# Reshaping a minibinder against a SpoU methyltransferase domain

A tyrosine on a loop was the landmark of this site, with two helices of the starting minibinder resting against it. It belonged to the target, a tRNA/rRNA methyltransferase SpoU type domain-containing protein from the Patescibacteria group.

Target sequence: MHLRAKINFFMTVVLYNIRSLHNVGSIFRTADAMGVEKIYLCGITPQPVDEFKKPRKQLTKVSLGAEKYIPWEKVYSASRLLDKLKKENYRILALEQHPKSVKLQKVKKSNKFVLVLGNEVKGLPESILKRADKVVEIPMLGQKESLNVAVAFGIAAYHFTL

Starting binder, 67 residues: MFDENTAWGRLKLRFGEAIHARYEAALDNGAPADDIAFLRDYLIYVLNQAGDPSDEEQAAYEAFLRQ

The predicted pose of the binder on its target:
Amino acid sequence: MHLRAKINFFMTVVLYNIRSLHNVGSIFRTADAMGVEKIYLCGITPQPVDEFKKPRKQLTKVSLGAEKYIPWEKVYSASRLLDKLKKENYRILALEQHPKSVKLQKVKKSNKFVLVLGNEVKGLPESILKRADKVVEIPMLGQKESLNVAVAFGIAAYHFTL
Amino acid sequence: MFDENTAWGRLKLRFGEAIHARYEAALDNGAPADDIAFLRDYLIYVLNQAGDPSDEEQAAYEAFLRQ
């Protein structure tokens, strides 16, 4: 429990319109391992509980209880959330393949930052990207042009723990 | 809720994303408070729907998207 409080940095995750319960569950499990401070579930992103407060088994089957240890919050406006977090001195990093992105290995961690992950198909819209201090990409060295969002999160989050 | 292998999951993905985009735009553009509240409430309603939509509900969602 208290090991997270002794880390010299604070990583917060924003899940923008993630479609898949499986991807959200995987992100929760990885986030626990990486010492993530909090997860914001934005827009359509599913919560680990339904409207009756019952566990969503497709998600919790993958997260394996991590949702009980990591604080999370459902919000409907990602733009309002990011504006608030910027006022709280979080640096905003958007994980996205973009012409103006910076390669992950060249990005230094901040003491206090937000990692924004986007929709599996549409990515992050310009309204969200313009709020980012940096747009960060994982270089694709083979033939594929993108990664599964949960996999991309794992690579990026681990980079920032080093 | 968002099981993309079901008709209802695919419907929620299409309509939820579109409603959310309009909600964010309404906030950014300073739309009237009643319009912002309607879009948020409509998004929440769609996200909390259980089971398959009726034909009428599906037609209404698709008509909304055409606007």

Every structure and binding outcome here was predicted by computer rather than measured. The binder's first helix ran past target Arg19, the landmark Tyr76 and the neighboring Ser77 to Arg80 stretch, while its second helix met target Tyr76, Ile44 and Glu51. Each trial mutated the best design so far, called the incumbent, and was compared with it.

## Trial 1: D3P and E17R

D3P with E17R was predicted to weaken binding greatly, and no reliable bound arrangement emerged. Binder Asp3 had made no steady contact, whereas Glu17 had formed salt bridges with target Arg19 and Lys122, hydrogen-bonded to Asn119 and leaned on Ile44. An arginine facing those positive charges was the likelier problem, though the mutations were not separated.

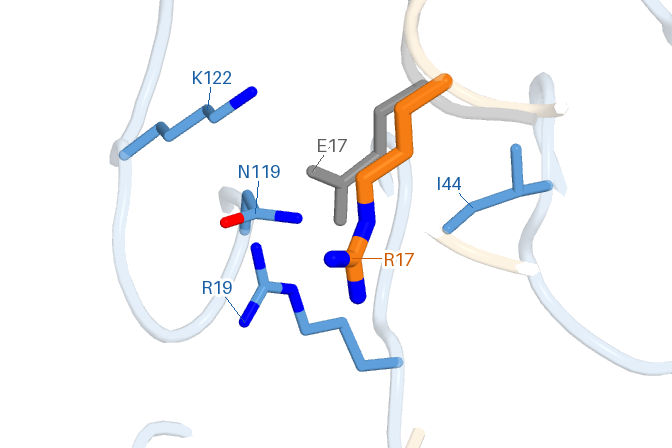
E17R overlaid on the earlier pose near target Arg19, Asn119 and Lys122, with the old side chain gray, the new one orange and target residues blue. Here and below, any dashes link polar atoms that lie close in one sampled model; a bond that most other predictions lack is treated as absent in the text.

## Trial 2: G16F and L27Y

The calculation strongly disfavored G16F with L27Y. In the first helix, Gly16 had only grazed target Ile44, while Phe16 lay against Gly43 and Ile44. Binder Tyr27 kept the leucine's contact with target Arg80, reached Ser79 and hydrogen-bonded to Asp83. Despite these and other gains, binder Glu17 lost its hydrogen bond to target Asn119, and binder His20 its packing against target Asn17. The added bulk may have nudged the helix out of position.

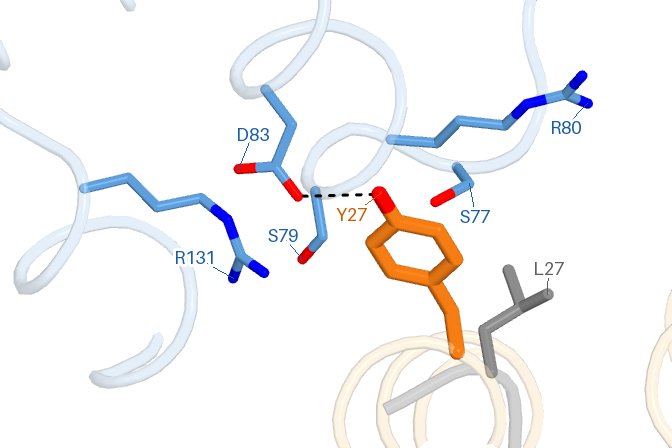
L27Y beside target Ser79, Arg80 and Asp83.

## Trial 3: Y23D and L47G

Together, Y23D and L47G were predicted to destabilize the complex severely. Binder Tyr23 had rested on target Tyr76 and Ser77, and binder Leu47 on target Ile44. The variant could not be placed with confidence, plausibly because both helices had given up nonpolar surface.

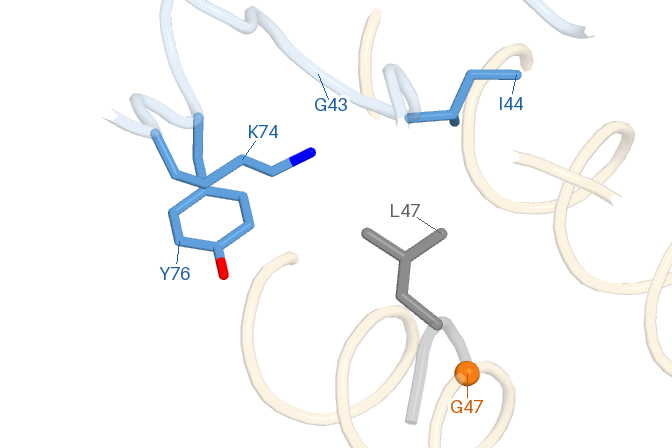
L47G overlaid on the earlier pose near target Gly43, Ile44 and Tyr76.

## Trial 4: F2Q and D3N

F2Q with D3N left predicted binding essentially unchanged, so the incumbent stayed. Neither original residue in the binder's N-terminal loop had held a steady contact. Gln2 now touched target Leu21 and Pro46 and hydrogen-bonded to the backbone of target Ile44, while binder Asn3 remained free. Pinning down a flexible end may have cost as much as those contacts returned.

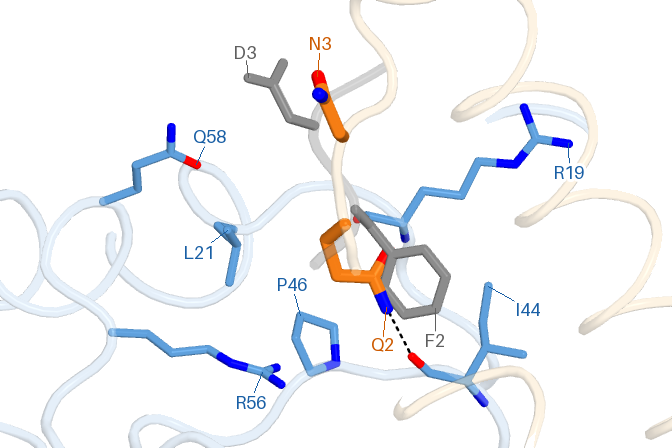
F2Q and D3N with target Leu21, Ile44 and Pro46.

## Trial 5: E17Q

E17Q alone was predicted to diminish binding sharply, leaving no dependable pose. Glutamine has about the size of glutamate and can still hydrogen-bond, but it cannot form the salt bridges to target Arg19 and Lys122. This suggested that the negative charge itself mattered.

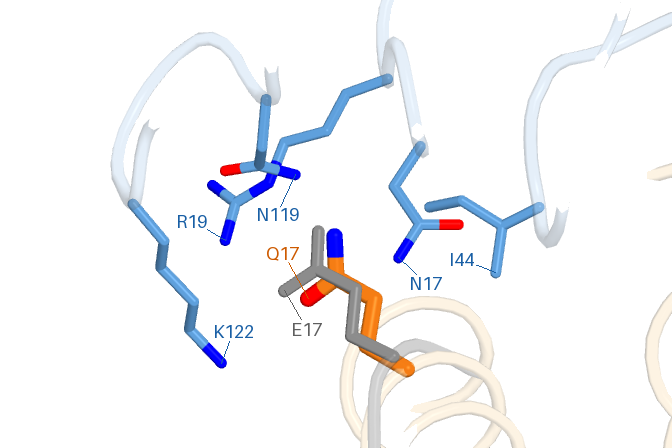
E17Q overlaid on the earlier pose near target Arg19, Asn119 and Lys122.

## Trial 6: D3Q and E24W

D3Q with E24W was heavily disfavored by the calculation, and the binder's placement became uncertain. Unlike the free Asp3, binder Glu24 had hydrogen-bonded to target Ser77 and Ser79 and to the backbone of Ala78 and Ser79. A carboxylate suits the exposed backbone NH groups at the start of a helix, and a bulky indole probably could not substitute.

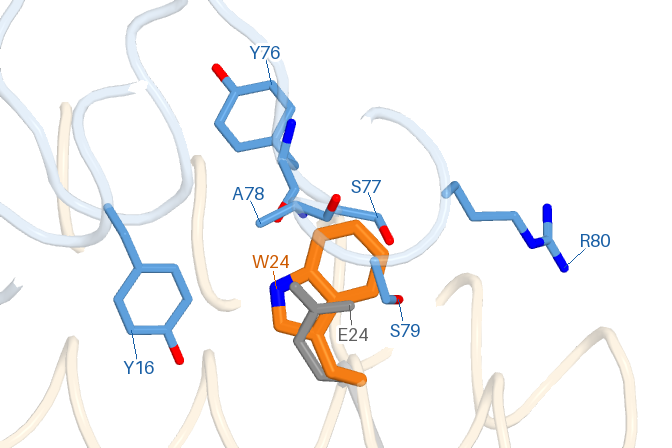
E24W overlaid on the earlier pose near target Ser77, Ala78 and Ser79.

## Trial 7: R40K and Y45K

R40K with Y45K was predicted to strengthen binding, and this variant became the incumbent. In the second helix, Arg40 had lacked a steady contact, but Lys40 settled against target Tyr76, whose ring offered a surface for its methylene chain. Binder position 45 had no lasting contact before or after. The new packing was a plausible cause, although neither mutation was tested alone.

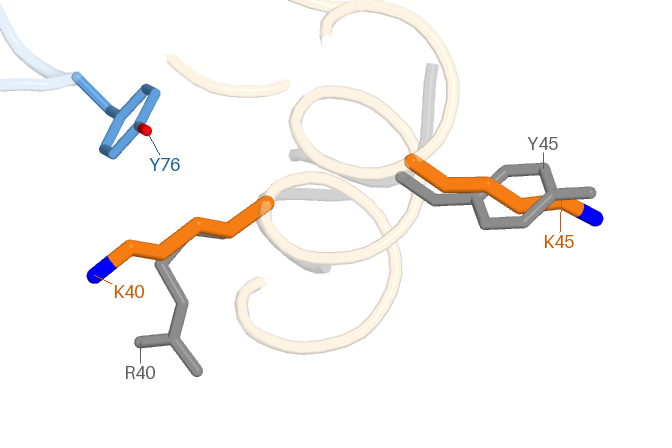
R40K and Y45K with target Tyr76.

## Trial 8: E24Q and D28H

E24Q with D28H was predicted to weaken binding drastically. No trustworthy complex remained to inspect, but the pair removed the charge from binder Glu24's hydrogen-bond network and replaced Asp28, the salt-bridge partner of target Arg131. Losing either acid, or both, could have been responsible.

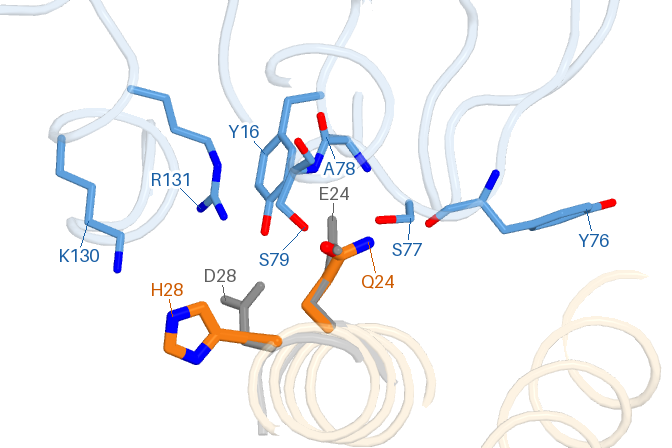
E24Q and D28H overlaid on the earlier pose near target Ser77, Ser79 and Arg131.

## Trial 9: E24P and I44V

The combination of E24P and I44V was predicted to destabilize the complex greatly, and it yielded no convincing pose. Proline could not reproduce Glu24's hydrogen bonds to target Ser77 through Ser79, and may have distorted the first helix. Valine also shortened binder Ile44, which had leaned on target Tyr76, so the cause remained ambiguous.

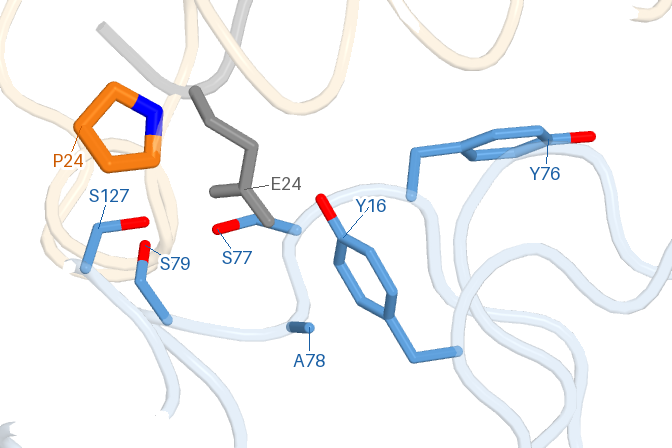
E24P overlaid on the earlier pose near target Ser77, Ala78 and Ser79.

## Trial 10: H20Y

H20Y was predicted to diminish binding. Binder His20 had nestled against target Tyr16, Asn17 and Gly43, hydrogen-bonding to Asn17 and the Tyr76 backbone. Tyrosine kept the packing and the backbone bond and added a bond to the target Ala78 backbone, but lost the one to Asn17. The smaller imidazole apparently fitted this polar niche better.

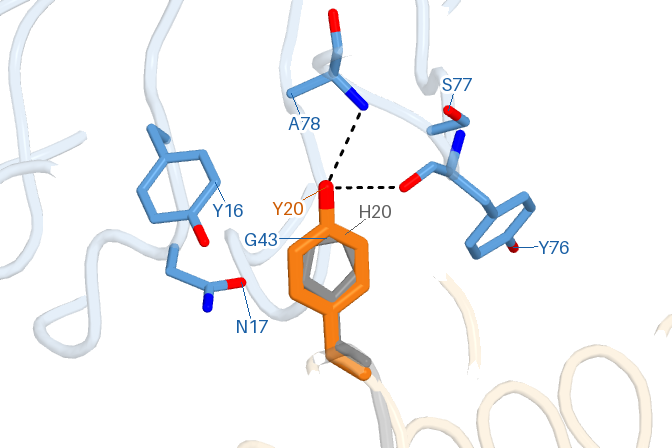
H20Y among target Tyr16, Asn17, Tyr76 and Ala78.

## Trial 11: L13F and K40L

L13F with K40L was strongly disfavored by the calculation. Binder Leu13 had lain against target Arg19, and binder Lys40 against target Tyr76. Either replacement could in principle have packed similarly, and with no reliable structure for the variant, the contacts did not explain the loss.

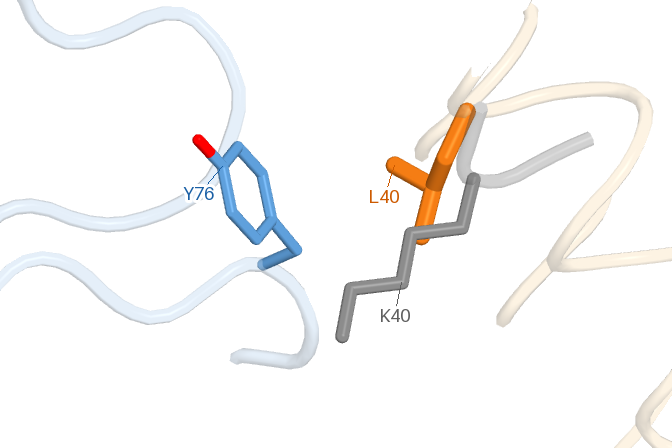
K40L overlaid on the earlier pose beside target Tyr76.

## Trial 12: L13K

On its own, L13K was predicted to weaken binding severely, with no well-defined pose. Leucine had offered target Arg19 a neutral surface. Lysine brought a positive charge to that spot, so repulsion was a reasonable inference.

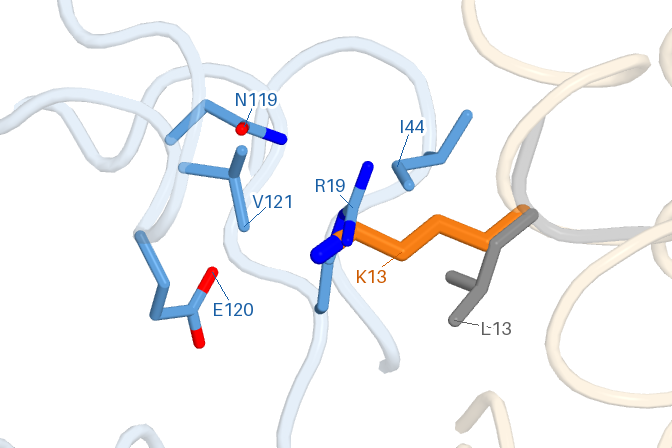
L13K overlaid on the earlier pose near target Arg19, Ile44 and Asn119.

## Trial 13: H20T

The calculation disfavored H20T. Threonine still touched target Tyr16 and Asn17, but lost Gly43 and the hydrogen bonds to Asn17 and the Tyr76 backbone, probably for lack of reach. Elsewhere, binder Asp28 gained a salt bridge to target Lys130 and binder Leu47 met target Tyr76, while binder Asn48 left target Glu51. Those shifts evidently did not compensate.

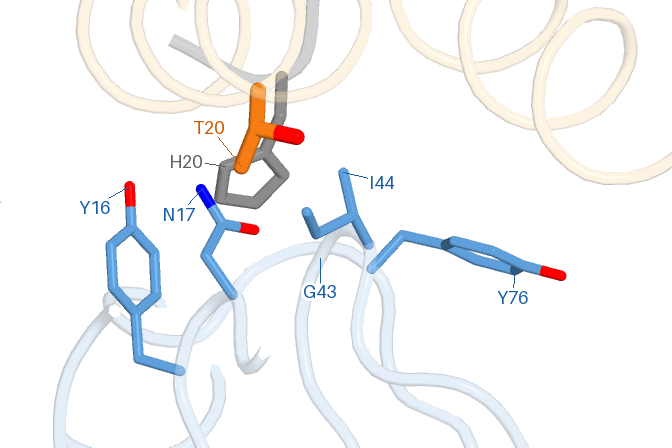
H20T among target Tyr16, Asn17, Gly43 and Tyr76.

## Trial 14: L13W and F15L

L13W with F15L was predicted to boost binding, and both were carried forward. Binder Trp13 kept the packing against target Arg19 and added a hydrogen bond to its backbone, something a leucine side chain cannot do. Position 15 had no steady target contact in either form, and binder Phe2 replaced Met1 against target Pro46. The new bond may have helped, but so might an effect of Leu15 within the binder.

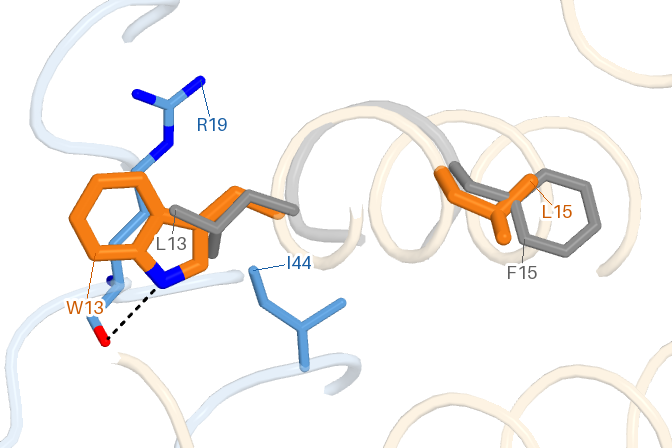
L13W and F15L with target Arg19 and Ile44.

## Trial 15: W13P

W13P was predicted to stabilize the complex further, giving a new incumbent. Proline gave up the backbone hydrogen bond but stayed against target Arg19. Binder Phe2 moved from target Pro46 to Arg19, and binder Met1 returned to Pro46. Proline usually strains a helix, but here its compact ring may have left room for the N-terminal loop to settle.

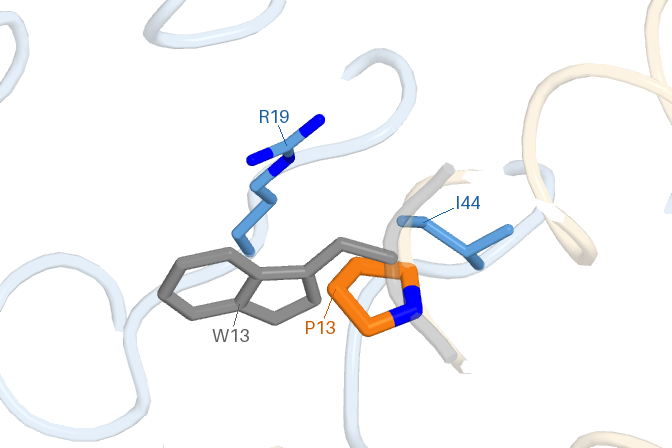
W13P beside target Arg19 and Ile44.

## Trial 16: L43F

L43F was predicted to diminish binding greatly. In the second helix, Leu43 had touched target Tyr76, and phenylalanine kept that contact while reaching target Gly43 and Ile44. The contacts alone did not explain the result, though the larger ring may have crowded the interface.

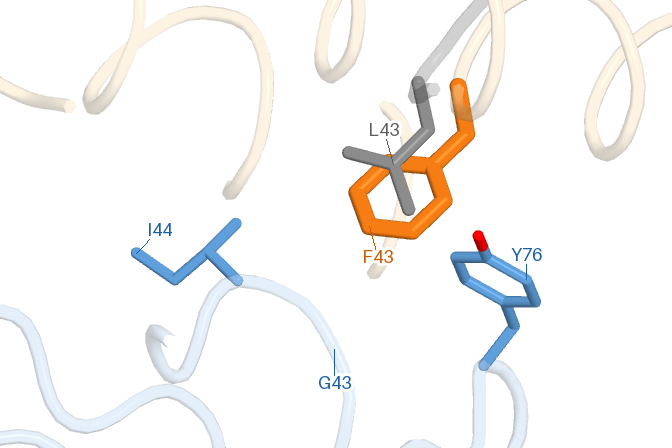
L43F beside target Gly43, Ile44 and Tyr76.

## Trial 17: H20L

H20L was predicted to weaken binding. Leucine retained only the contact with target Gly43, losing the packing on Tyr16 and Asn17 and the histidine's hydrogen bonds. A new backbone hydrogen bond between binder Leu27 and target Arg80 did not make up the difference. Nonpolar bulk seemed a poor substitute for a polar ring.

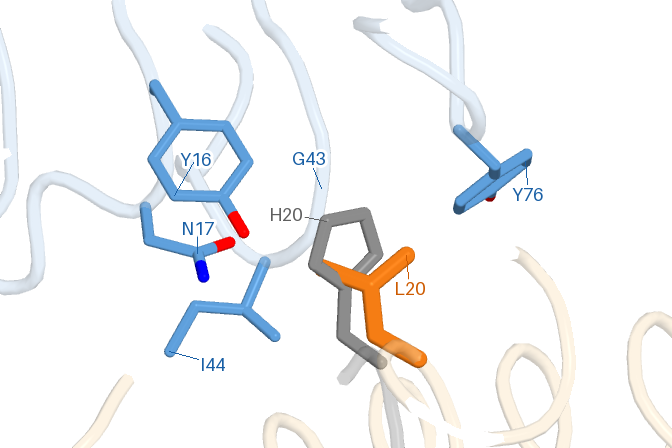
H20L among target Tyr16, Asn17, Gly43 and Tyr76.

## Trial 18: M1V and P13V

M1V with P13V made no appreciable difference to predicted binding, and the incumbent was kept. Binder Val1 traded target Pro46 for Leu21 while staying on Arg56, and binder Val13 still lay against target Arg19. Binder Glu4 gained a salt bridge to Arg19, and binder Glu17 packed against target Lys122. These looked like alternative arrangements of similar worth.

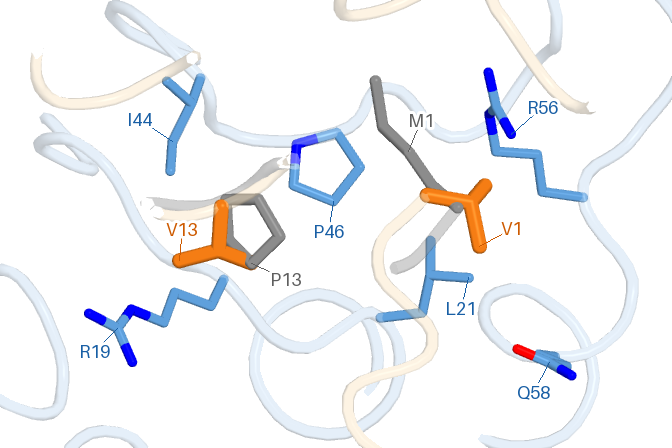
M1V and P13V with target Arg19, Leu21, Pro46 and Arg56.

## The best design and what the predictions favored

The best design came from trial 15. It carried L13P, F15L, R40K and Y45K relative to the start, and was predicted to bind far more strongly.

Final sequence: MFDENTAWGRLKPRLGEAIHARYEAALDNGAPADDIAFLKDYLIKVLNQAGDPSDEEQAAYEAFLRQ

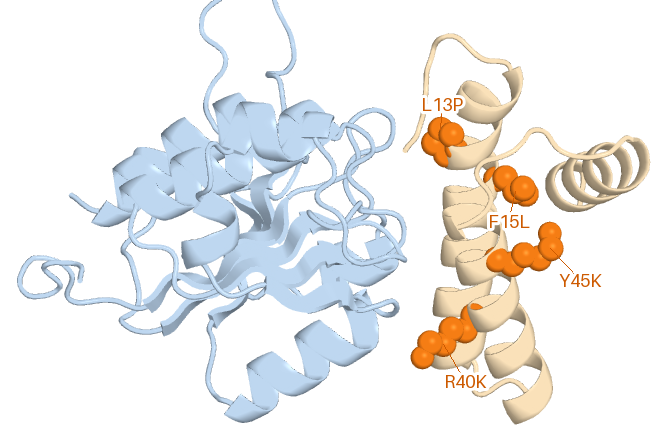
The whole final complex, with the target pale blue, the binder pale orange and side chains that differ from the start as orange spheres.

The predictions favored a set of polar anchors along the binder's first helix. Position 17 called for a negative charge beside target Arg19, since even glutamine was strongly disfavored. At position 20, histidine bridged target Asn17 and the Tyr76 backbone and outranked tyrosine, threonine and leucine. Binder Glu24, facing target Ser77 to Ser79, and binder Asp28, facing target Arg131, also looked worth keeping, although they were changed only in paired mutations.

Around those anchors, the predictions favored packing of the appropriate size. Binder position 13 did best with an uncharged residue against target Arg19, and proline outranked tryptophan. Binder Tyr23, Lys40, Leu43 and Ile44 gathered around target Tyr76, while binder Leu47 covered target Ile44. The N-terminal loop tolerated some variation.

By these calculations, the things to avoid were removing the anchoring acids, placing a positive charge at binder position 13 or 17, and enlarging Leu43 to phenylalanine. Paired mutations also cautioned against adding bulk at positions 16 and 27 or stripping it from 23 and 47. Extra contacts alone were a poor guide to predicted binding.